A tyrosine on a β-strand, flanked by a proline and a glutamine, was the landmark of this site on the YokE-like PH domain-containing protein from Macrococcus.

Target sequence: MSELFNENELSPSEKRGPGVVGTIEFQMGDQTEFTGEYMPTNKRFFMIVDMNGQPYQRVMSYDEIKGVEVEDDAVIVEFSIGKIKMRDIGNGTAQVFADFVNEHIK

Starting minibinder, 86 residues: GKPRIRFDLDDPEIYDEVKDFLDPSADIEVKEDKKGNPYAKATHSNGDSLKLNINKDTGKVMIAVKKKGRRLLFFVPAKDQVEIIQ

Structure prediction before any mutation:
């Protein structure tokens, strides 16, 4: 499964961590789900959402993330503003991603 | 008058990205999704655009912004920070 994350988004000293690709659940117009990627780095957290072939992204600090829960092959990320679920993960490992992110929000 | 979007945002990063769409020259289209949630799109002639969707049940707002080759996604936790005015 292809990643959406662009390595050129990294700063020179920044290292990518264990990301996940799957179906992100949120609403925009009549669409309620989108292909997306969570890419945690040693410094920041990237959320990328493919909206009709165009990648939209949100870059967050770990201070904006309260935790990650794993539910089978899905993850639920609790951002300060609410929870967003990614299901049907086809690239990456949910538990590896969750462990990495949870370690960085402490 | 013309439809417009009012932003009263707590987050200055989000405000800085969306404030260009307060300009009265933006072309604003207002709709509802199939569940009746408000949905708006603002477009400038240069191709910059903003889409937003207000979840009437949770009060959460999703904003997608396209500006100068960047495509950004924002979450707004309360619908009173965003108003669609017709």
């Amino acid at each position: 499964m292809s990643e959406l994350f662009n390595e050129n988004e990294l700063s020179p000293s920044e290292k990518r961590g264990p990301g996940v690709v799957g179906t992100i659940e949120f609403q925009m117009g009549d669409q309620t789900e989108f292909t997306g990627e969570y890419m945690p780095t040693n410094k920041r957290f990237f959320m990328i959402v493919d909206m009709n072939g165009q990648p939209y992204q949100r870059v967050m600090s770990y201070d904006e993330i309260k935790g990650v829960e794993v539910e089978d092959d899905a993850v639920i990320v609790e951002f300060s503003i609410g929870k967003i679920k990614m299901r049907d993960i086809g690239n990456g490992t949910a538990q590896v991603f969750a462990d990495f992110v949870n370690e960085h929000i402490k | 008058g013309k439809p417009r979007i009012r932003f009263d945002l707590d987050d200055p990063e989000i405000y800085d990205e969306v404030k260009d769409f307060l300009d009265p020259s933006a072309d604003i289209e207002v709709k509802e999704d199939k569940k009746g949630n408000p949905y708006a799109k603002a477009t400038h002639s240069n191709g910059d655009s903003l889409k937003l969707n207000i979840n009437k049940d949770t009060g959460k707002v999703m904003i997608a912004v396209k500006k100068k080759g960047r495509r950004l996604l924002f979450f707004v936790p309360a619908k009173d920070q965003v108003e669609i005015i017709q």

In the starting model, the binder's sixth strand paired with the target backbone at Gln57, next to that tyrosine, Tyr56. Other binder strands faced the target loop from Phe26 to Asp30. All structures and outcomes here were computed, and none was measured in an experiment.

The first mutant, with arginine in place of the binder's Glu13, was predicted to weaken binding greatly. Glu13, on the first helix, had formed a salt bridge with target Arg58. The change probably set two positive charges against each other, and the binder could no longer be placed reliably.

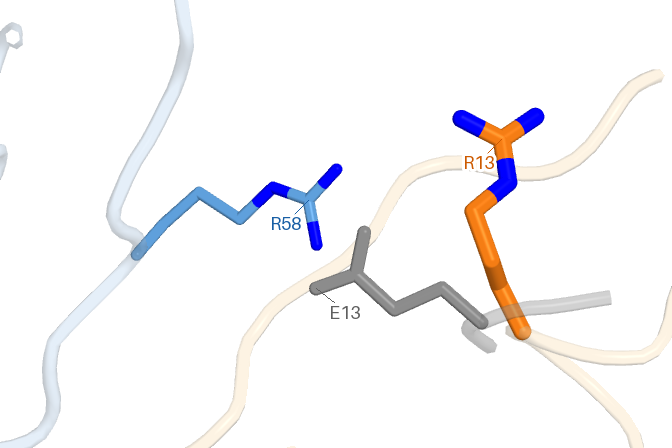
Arginine (orange) in place of Glu13 (gray), laid onto the earlier pose, with target Arg58 in blue. Dashes in these pictures mark polar contacts in a single prediction; a bond that most other predictions lack is treated as absent in the text.

Lysine in place of Ile63 weakened predicted binding severely. The isoleucine, on the fifth strand, had only grazed target Met28, yet the mutant gave no dependable complex. So marginal a contact explained little; a charge here may have disturbed the binder's own fold.

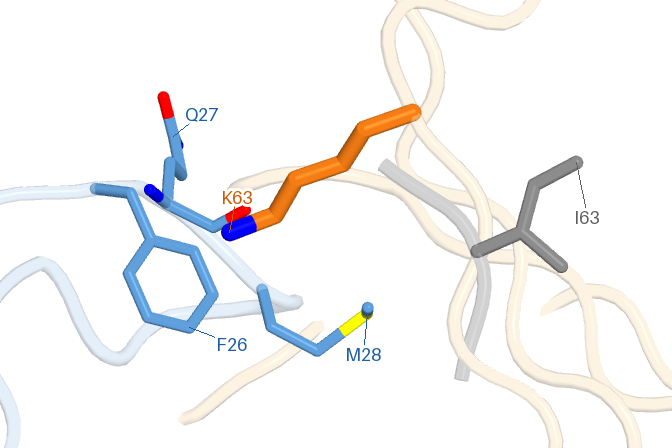
Lysine in place of Ile63, laid onto the earlier pose near target Phe26, Gln27 and Met28.

With valine in place of Leu72, predicted binding stayed about the same. Either hydrophobic residue at this sixth-strand position merely brushed target Tyr56 and Gln57. Some contacts shifted elsewhere, and the leucine was kept.

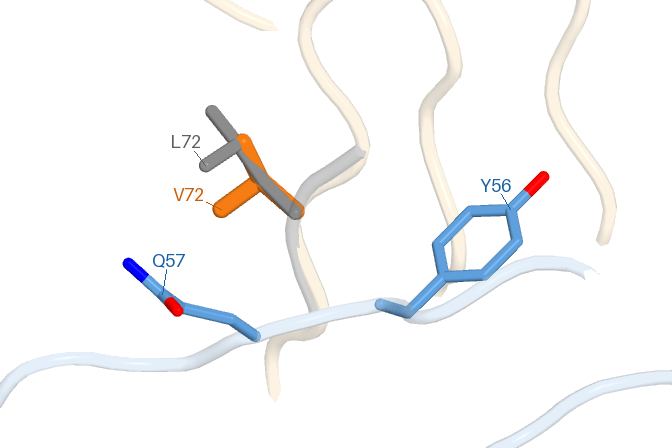
Valine in place of Leu72, beside target Tyr56 and Gln57.

Isoleucine in place of Arg71 was predicted to weaken binding sharply. On the sixth strand, the arginine had lain along target Gln54, Pro55 and Tyr56, hydrogen bonding to Gln54 and pairing backbones with Gln57. The mutant had no convincing bound arrangement, perhaps because a shorter, branched side chain could not cover that surface.

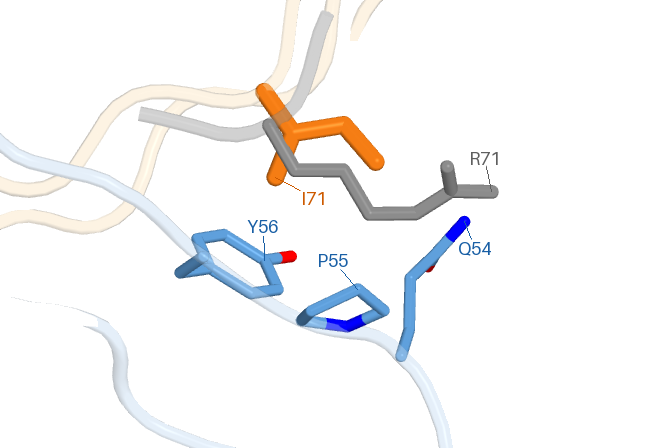
Isoleucine in place of Arg71, with target Gln54, Pro55 and Tyr56.

Phenylalanine in place of Val65 weakened modelled binding. This fifth-strand position lay at the fringe of target Tyr56 with either side chain, so the contacts did not account for the loss.

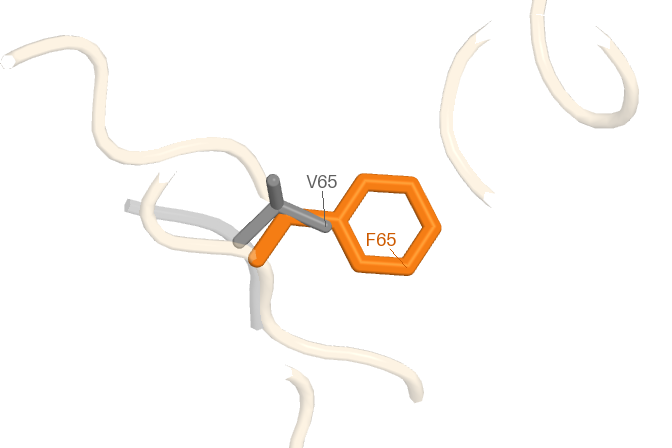
Phenylalanine in place of Val65, with no target residue near enough to draw.

Aspartate in place of Leu72 brought a large predicted weakening. The leucine had hardly met the target, but with aspartate the binder's placement became uncertain. Since valine had been tolerated, aspartate's charge and poor fit to β-strands were plausible causes.

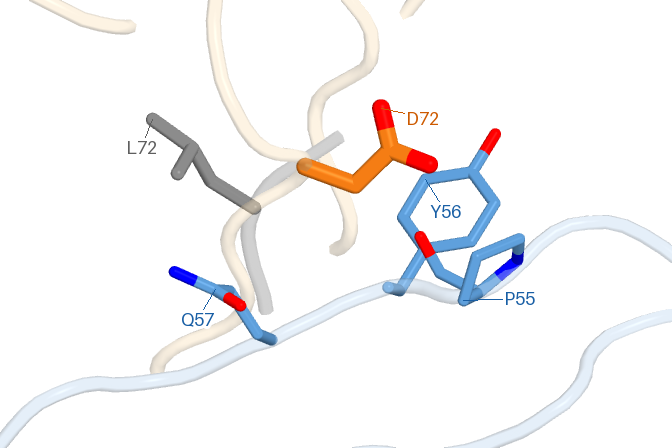
Aspartate in place of Leu72, laid onto the earlier pose by target Pro55, Tyr56 and Gln57.

A mutant with lysine in place of Asp33 and leucine in place of Pro77 was predicted to bind far more weakly. Asp33, on the second strand, had hydrogen bonded to target Gln27 and rested against Gly29 and Asp30, while Pro77, on the sixth, had met target Ile81. No reliable complex emerged, and neither change could be blamed separately.

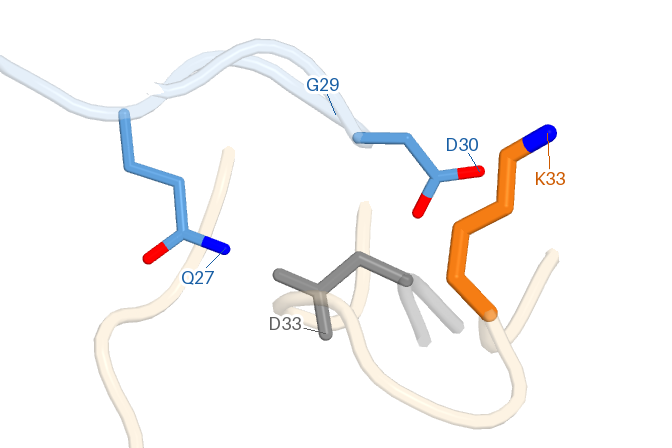
Lysine in place of Asp33, laid onto the earlier pose with target Gln27, Gly29 and Asp30.

Methionine in place of Phe75 was predicted to strengthen binding greatly. From the sixth strand, the ring had pressed against target Met47, Ile81 and Ile84. Methionine kept both isoleucines and reached Phe79 instead of Met47, suggesting that a flexible chain fitted this hydrophobic patch better than a rigid ring. Among other shifts, binder Lys60 gained a hydrogen bond to the backbone of target Lys83. This became the best design so far.

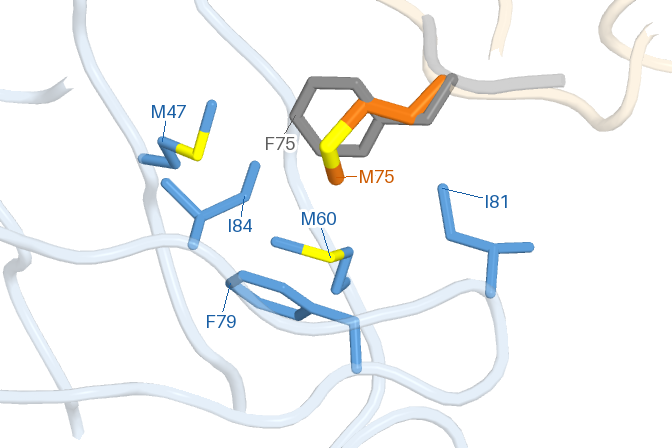
Methionine in place of Phe75, among target Met47, Met60, Phe79, Ile81 and Ile84.

On that background, tryptophan in place of Met62 with valine in place of Arg71 weakened predicted binding markedly. The tryptophan, on the fifth strand, kept target Phe26 and added Met47 and Ile84, while binder Met75 lost touch with Phe79. Valine gave up target Pro55, the hydrogen bond to Gln54 and the backbone pairing with Gln57. Either crowding of the patch or a loosened strand could have been responsible.

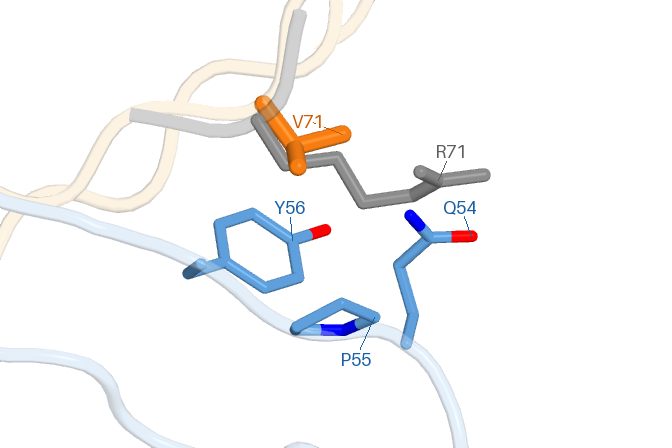
Valine in place of Arg71, with target Gln54, Pro55 and Tyr56.

Tyrosine in place of Asn53 and isoleucine in place of Lys60 together strengthened predicted binding. On the fourth strand, tyrosine spread across target Gln27, Met28 and Gly29, exchanging asparagine's hydrogen bond to the Gly29 backbone for one to Gln27. On the fifth, isoleucine traded lysine's bond to the target Lys83 backbone for hydrophobic contact with Ile81. Either might have helped, and both joined Met75 in the best design so far.

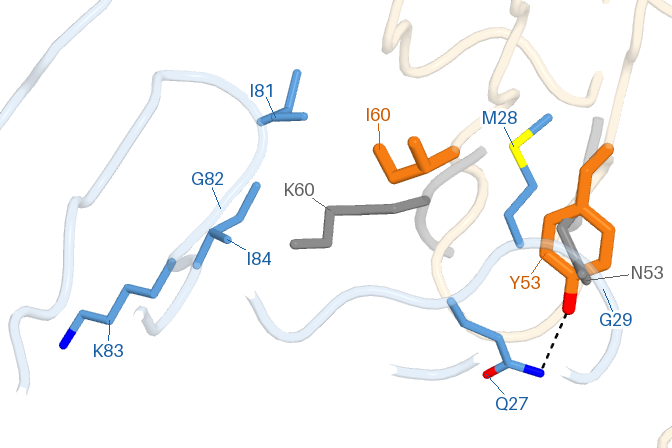
Tyrosine in place of Asn53 and isoleucine in place of Lys60, with target Gln27 to Gly29 and Ile81 to Ile84.

Predicted binding fell steeply with proline in place of Leu72. Proline made closer contact than leucine, meeting target Gln54, Tyr56 and the Gln57 backbone, but the whole binder shifted. Its Tyr39, Tyr53 and Ile60 lost their packing against target Gly29, Gln27 and Ile81, respectively. Proline's constrained backbone probably distorted the pairing strand.

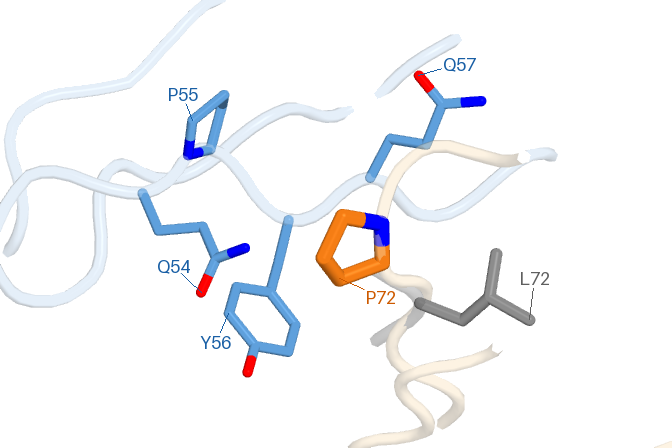
Proline in place of Leu72, with target Gln54, Pro55, Tyr56 and Gln57.

Tyrosine in place of Arg71 left predicted binding essentially unchanged. It lost target Pro55 but still lay against Gln54 and Tyr56, hydrogen bonded to Gln54 and preserved the pairing with Gln57. A positive charge therefore seemed unnecessary here, although arginine stayed in the design.

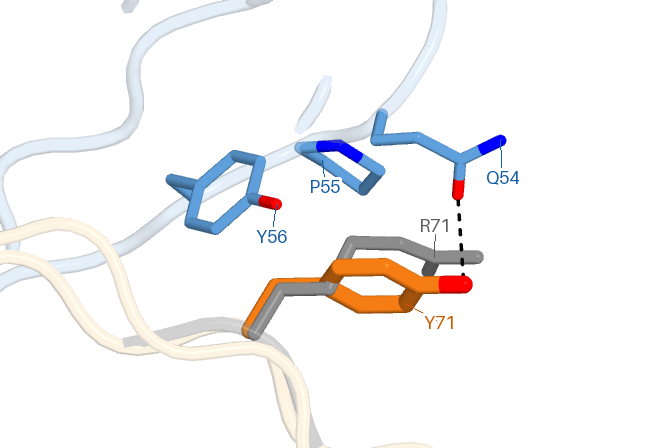
Tyrosine in place of Arg71, beside target Gln54, Pro55 and Tyr56.

Serine in place of Glu13, combined with phenylalanine in place of Leu72, was predicted to weaken binding. Serine lost the salt bridge to target Arg58 and found no lasting partner, while phenylalanine, like leucine, only skimmed Tyr56 and Gln57. Binder Met62 also parted from target Met28. This mutant alone could not separate the two changes.

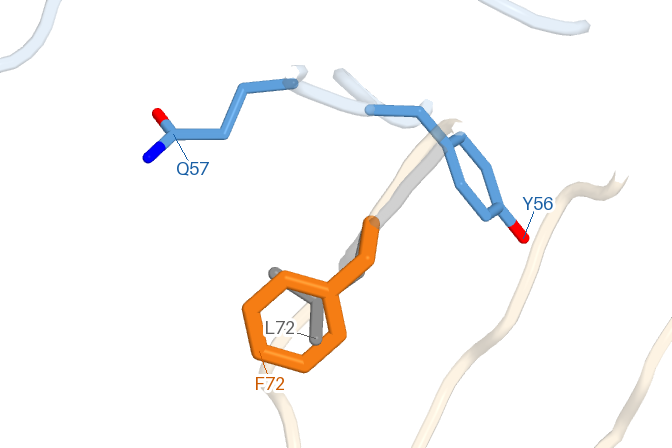
Phenylalanine in place of Leu72, near target Tyr56 and Gln57.

Leucine in place of Met62 and glutamate in place of Arg71 gave much weaker computed binding. Leucine retained target Phe26 and Met28, whereas glutamate kept Tyr56 and the Gln57 pairing but let go of Gln54 and Pro55. Farther along the strand, binder Phe74 and Pro77 lost target Arg58 and Ile81. That pattern cast suspicion on the glutamate without isolating it.

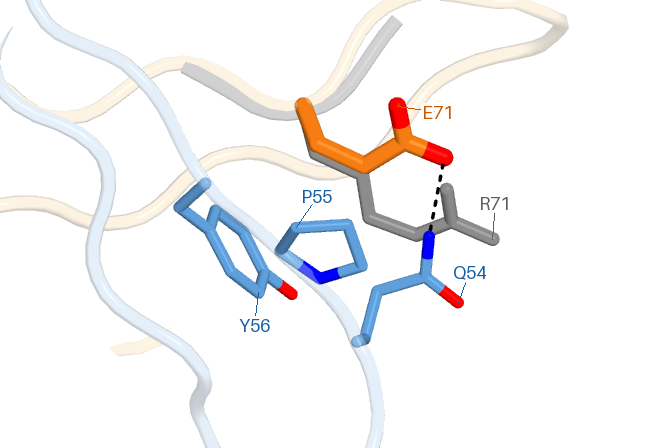
Glutamate in place of Arg71, with target Gln54, Pro55 and Tyr56.

By itself, phenylalanine in place of Leu72 was predicted to weaken binding. The contacts were unchanged and offered no explanation. This change could thus have accounted for the earlier loss alongside Ser13, leaving the worth of the salt bridge unsettled.

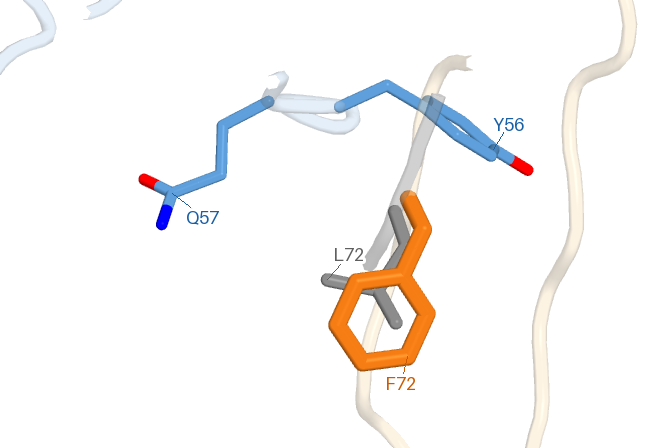
Phenylalanine in place of Leu72, beside target Tyr56 and Gln57.

Valines in place of both Arg71 and Leu73 weakened predicted binding drastically. Leu73 had nestled against target Val49 and Met51 and, like Arg71, bonded to the Gln57 backbone. The mutant could not be positioned with confidence, possibly because the shorter side chains fell short of their partners.

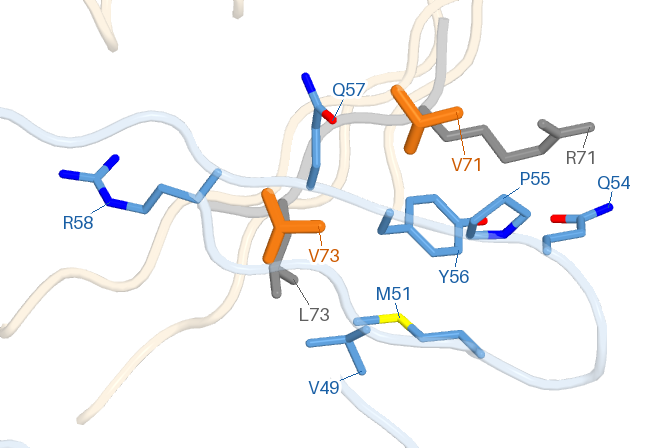
Valines in place of Arg71 and Leu73, with target Val49, Met51 and Gln54 to Arg58.

Aspartate in place of Leu73 was predicted to weaken binding greatly. No trustworthy complex remained. The old arrangement would have pressed a carboxylate against the nonpolar target Val49 and Met51, probably at a high cost in lost hydration.

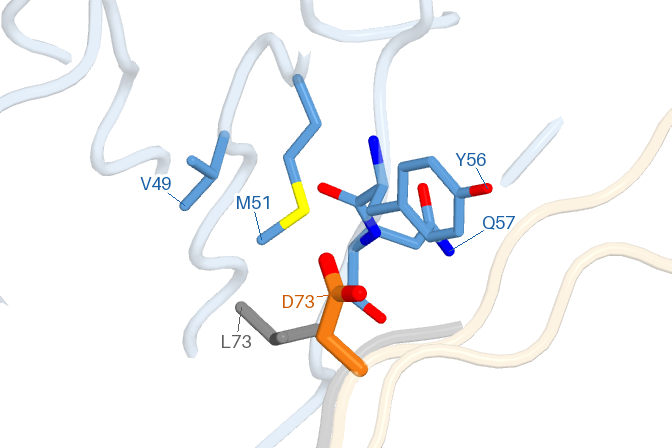
Aspartate in place of Leu73, laid onto the earlier pose with target Val49, Met51, Tyr56 and Gln57.

With tyrosine in place of Arg71 and leucine in place of Met75, modelled binding was far weaker. Tyrosine made the same contacts as in its neutral single mutant, which pointed to the leucine. In the best design so far, Met75 touched target Met47, Ile81 and Ile84; leucine kept Ile81 and met Phe26 but lost the others. Its branched shape apparently could not reach across the patch as methionine did.

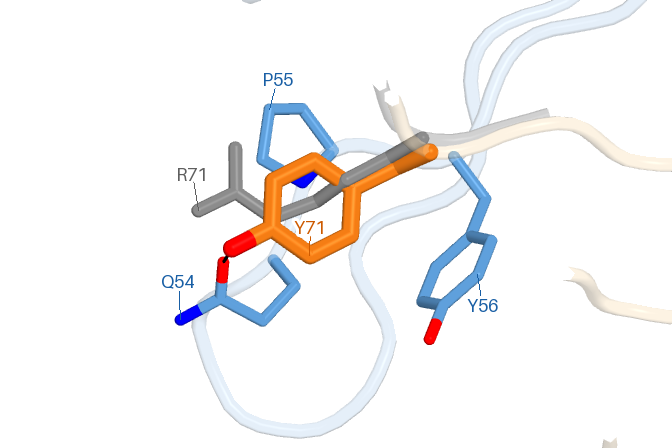
Tyrosine in place of Arg71, with target Gln54, Pro55 and Tyr56.

Glutamine in place of Ile60 and threonine in place of Lys66 were together predicted to weaken binding. Glutamine replaced hydrophobic contact with target Ile81 by a hydrogen bond to its backbone. Threonine, also on the fifth strand, hydrogen bonded to target Tyr56, which lysine had scarcely reached, and binder Asp11 gained a salt bridge to Arg58. The polar gains may not have repaid the lost packing, though neither change was tried alone.

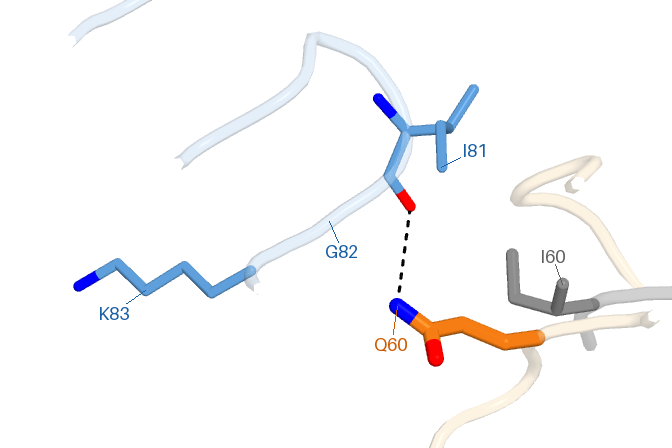
Glutamine in place of Ile60, with target Ile81, Gly82 and Lys83.

The best design overall carried tyrosine in place of Asn53, isoleucine in place of Lys60 and methionine in place of Phe75. Its interface was modelled with confidence, and it was predicted to bind far more strongly than the start.

Its sequence: GKPRIRFDLDDPEIYDEVKDFLDPSADIEVKEDKKGNPYAKATHSNGDSLKLYINKDTGIVMIAVKKKGRRLLFMVPAKDQVEIIQ

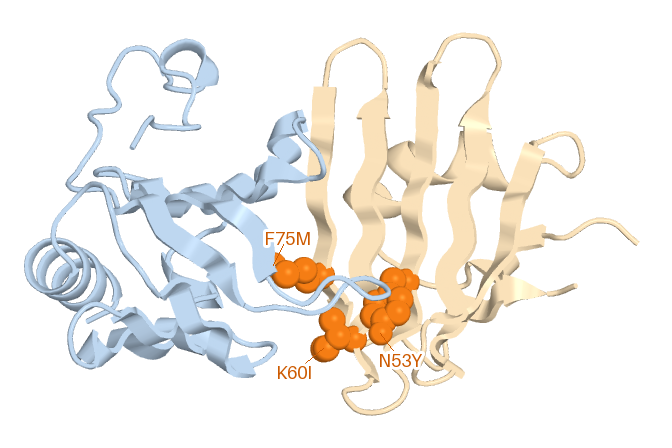
The whole final complex, with the target pale blue, the binder pale orange and the side chains that differ from the start as orange spheres.

Against this target, the predictions favored a binder strand paired with the Gln57 backbone through positions 71 and 73. Position 71 suited a long or broad side chain with a polar tip, arginine or tyrosine, over target Gln54 and Tyr56. Position 73 suited leucine against target Val49 and Met51. The clearest preference was at position 75, where methionine outdid both phenylalanine and leucine beside target Ile81 and Ile84. Tyr53 over the target's Gln27 loop and Ile60 against its Ile81 were favored as a pair, and glutamate at 13 complemented target Arg58.

The predictions argued against a positive charge facing Arg58, a β-branched residue at binder position 71, aspartate at 73 and proline at 72. They also favored keeping modest aliphatic side chains at binder positions 63, 65 and 72, which scarcely met the target yet fared poorly with the charged or aromatic residues tried there.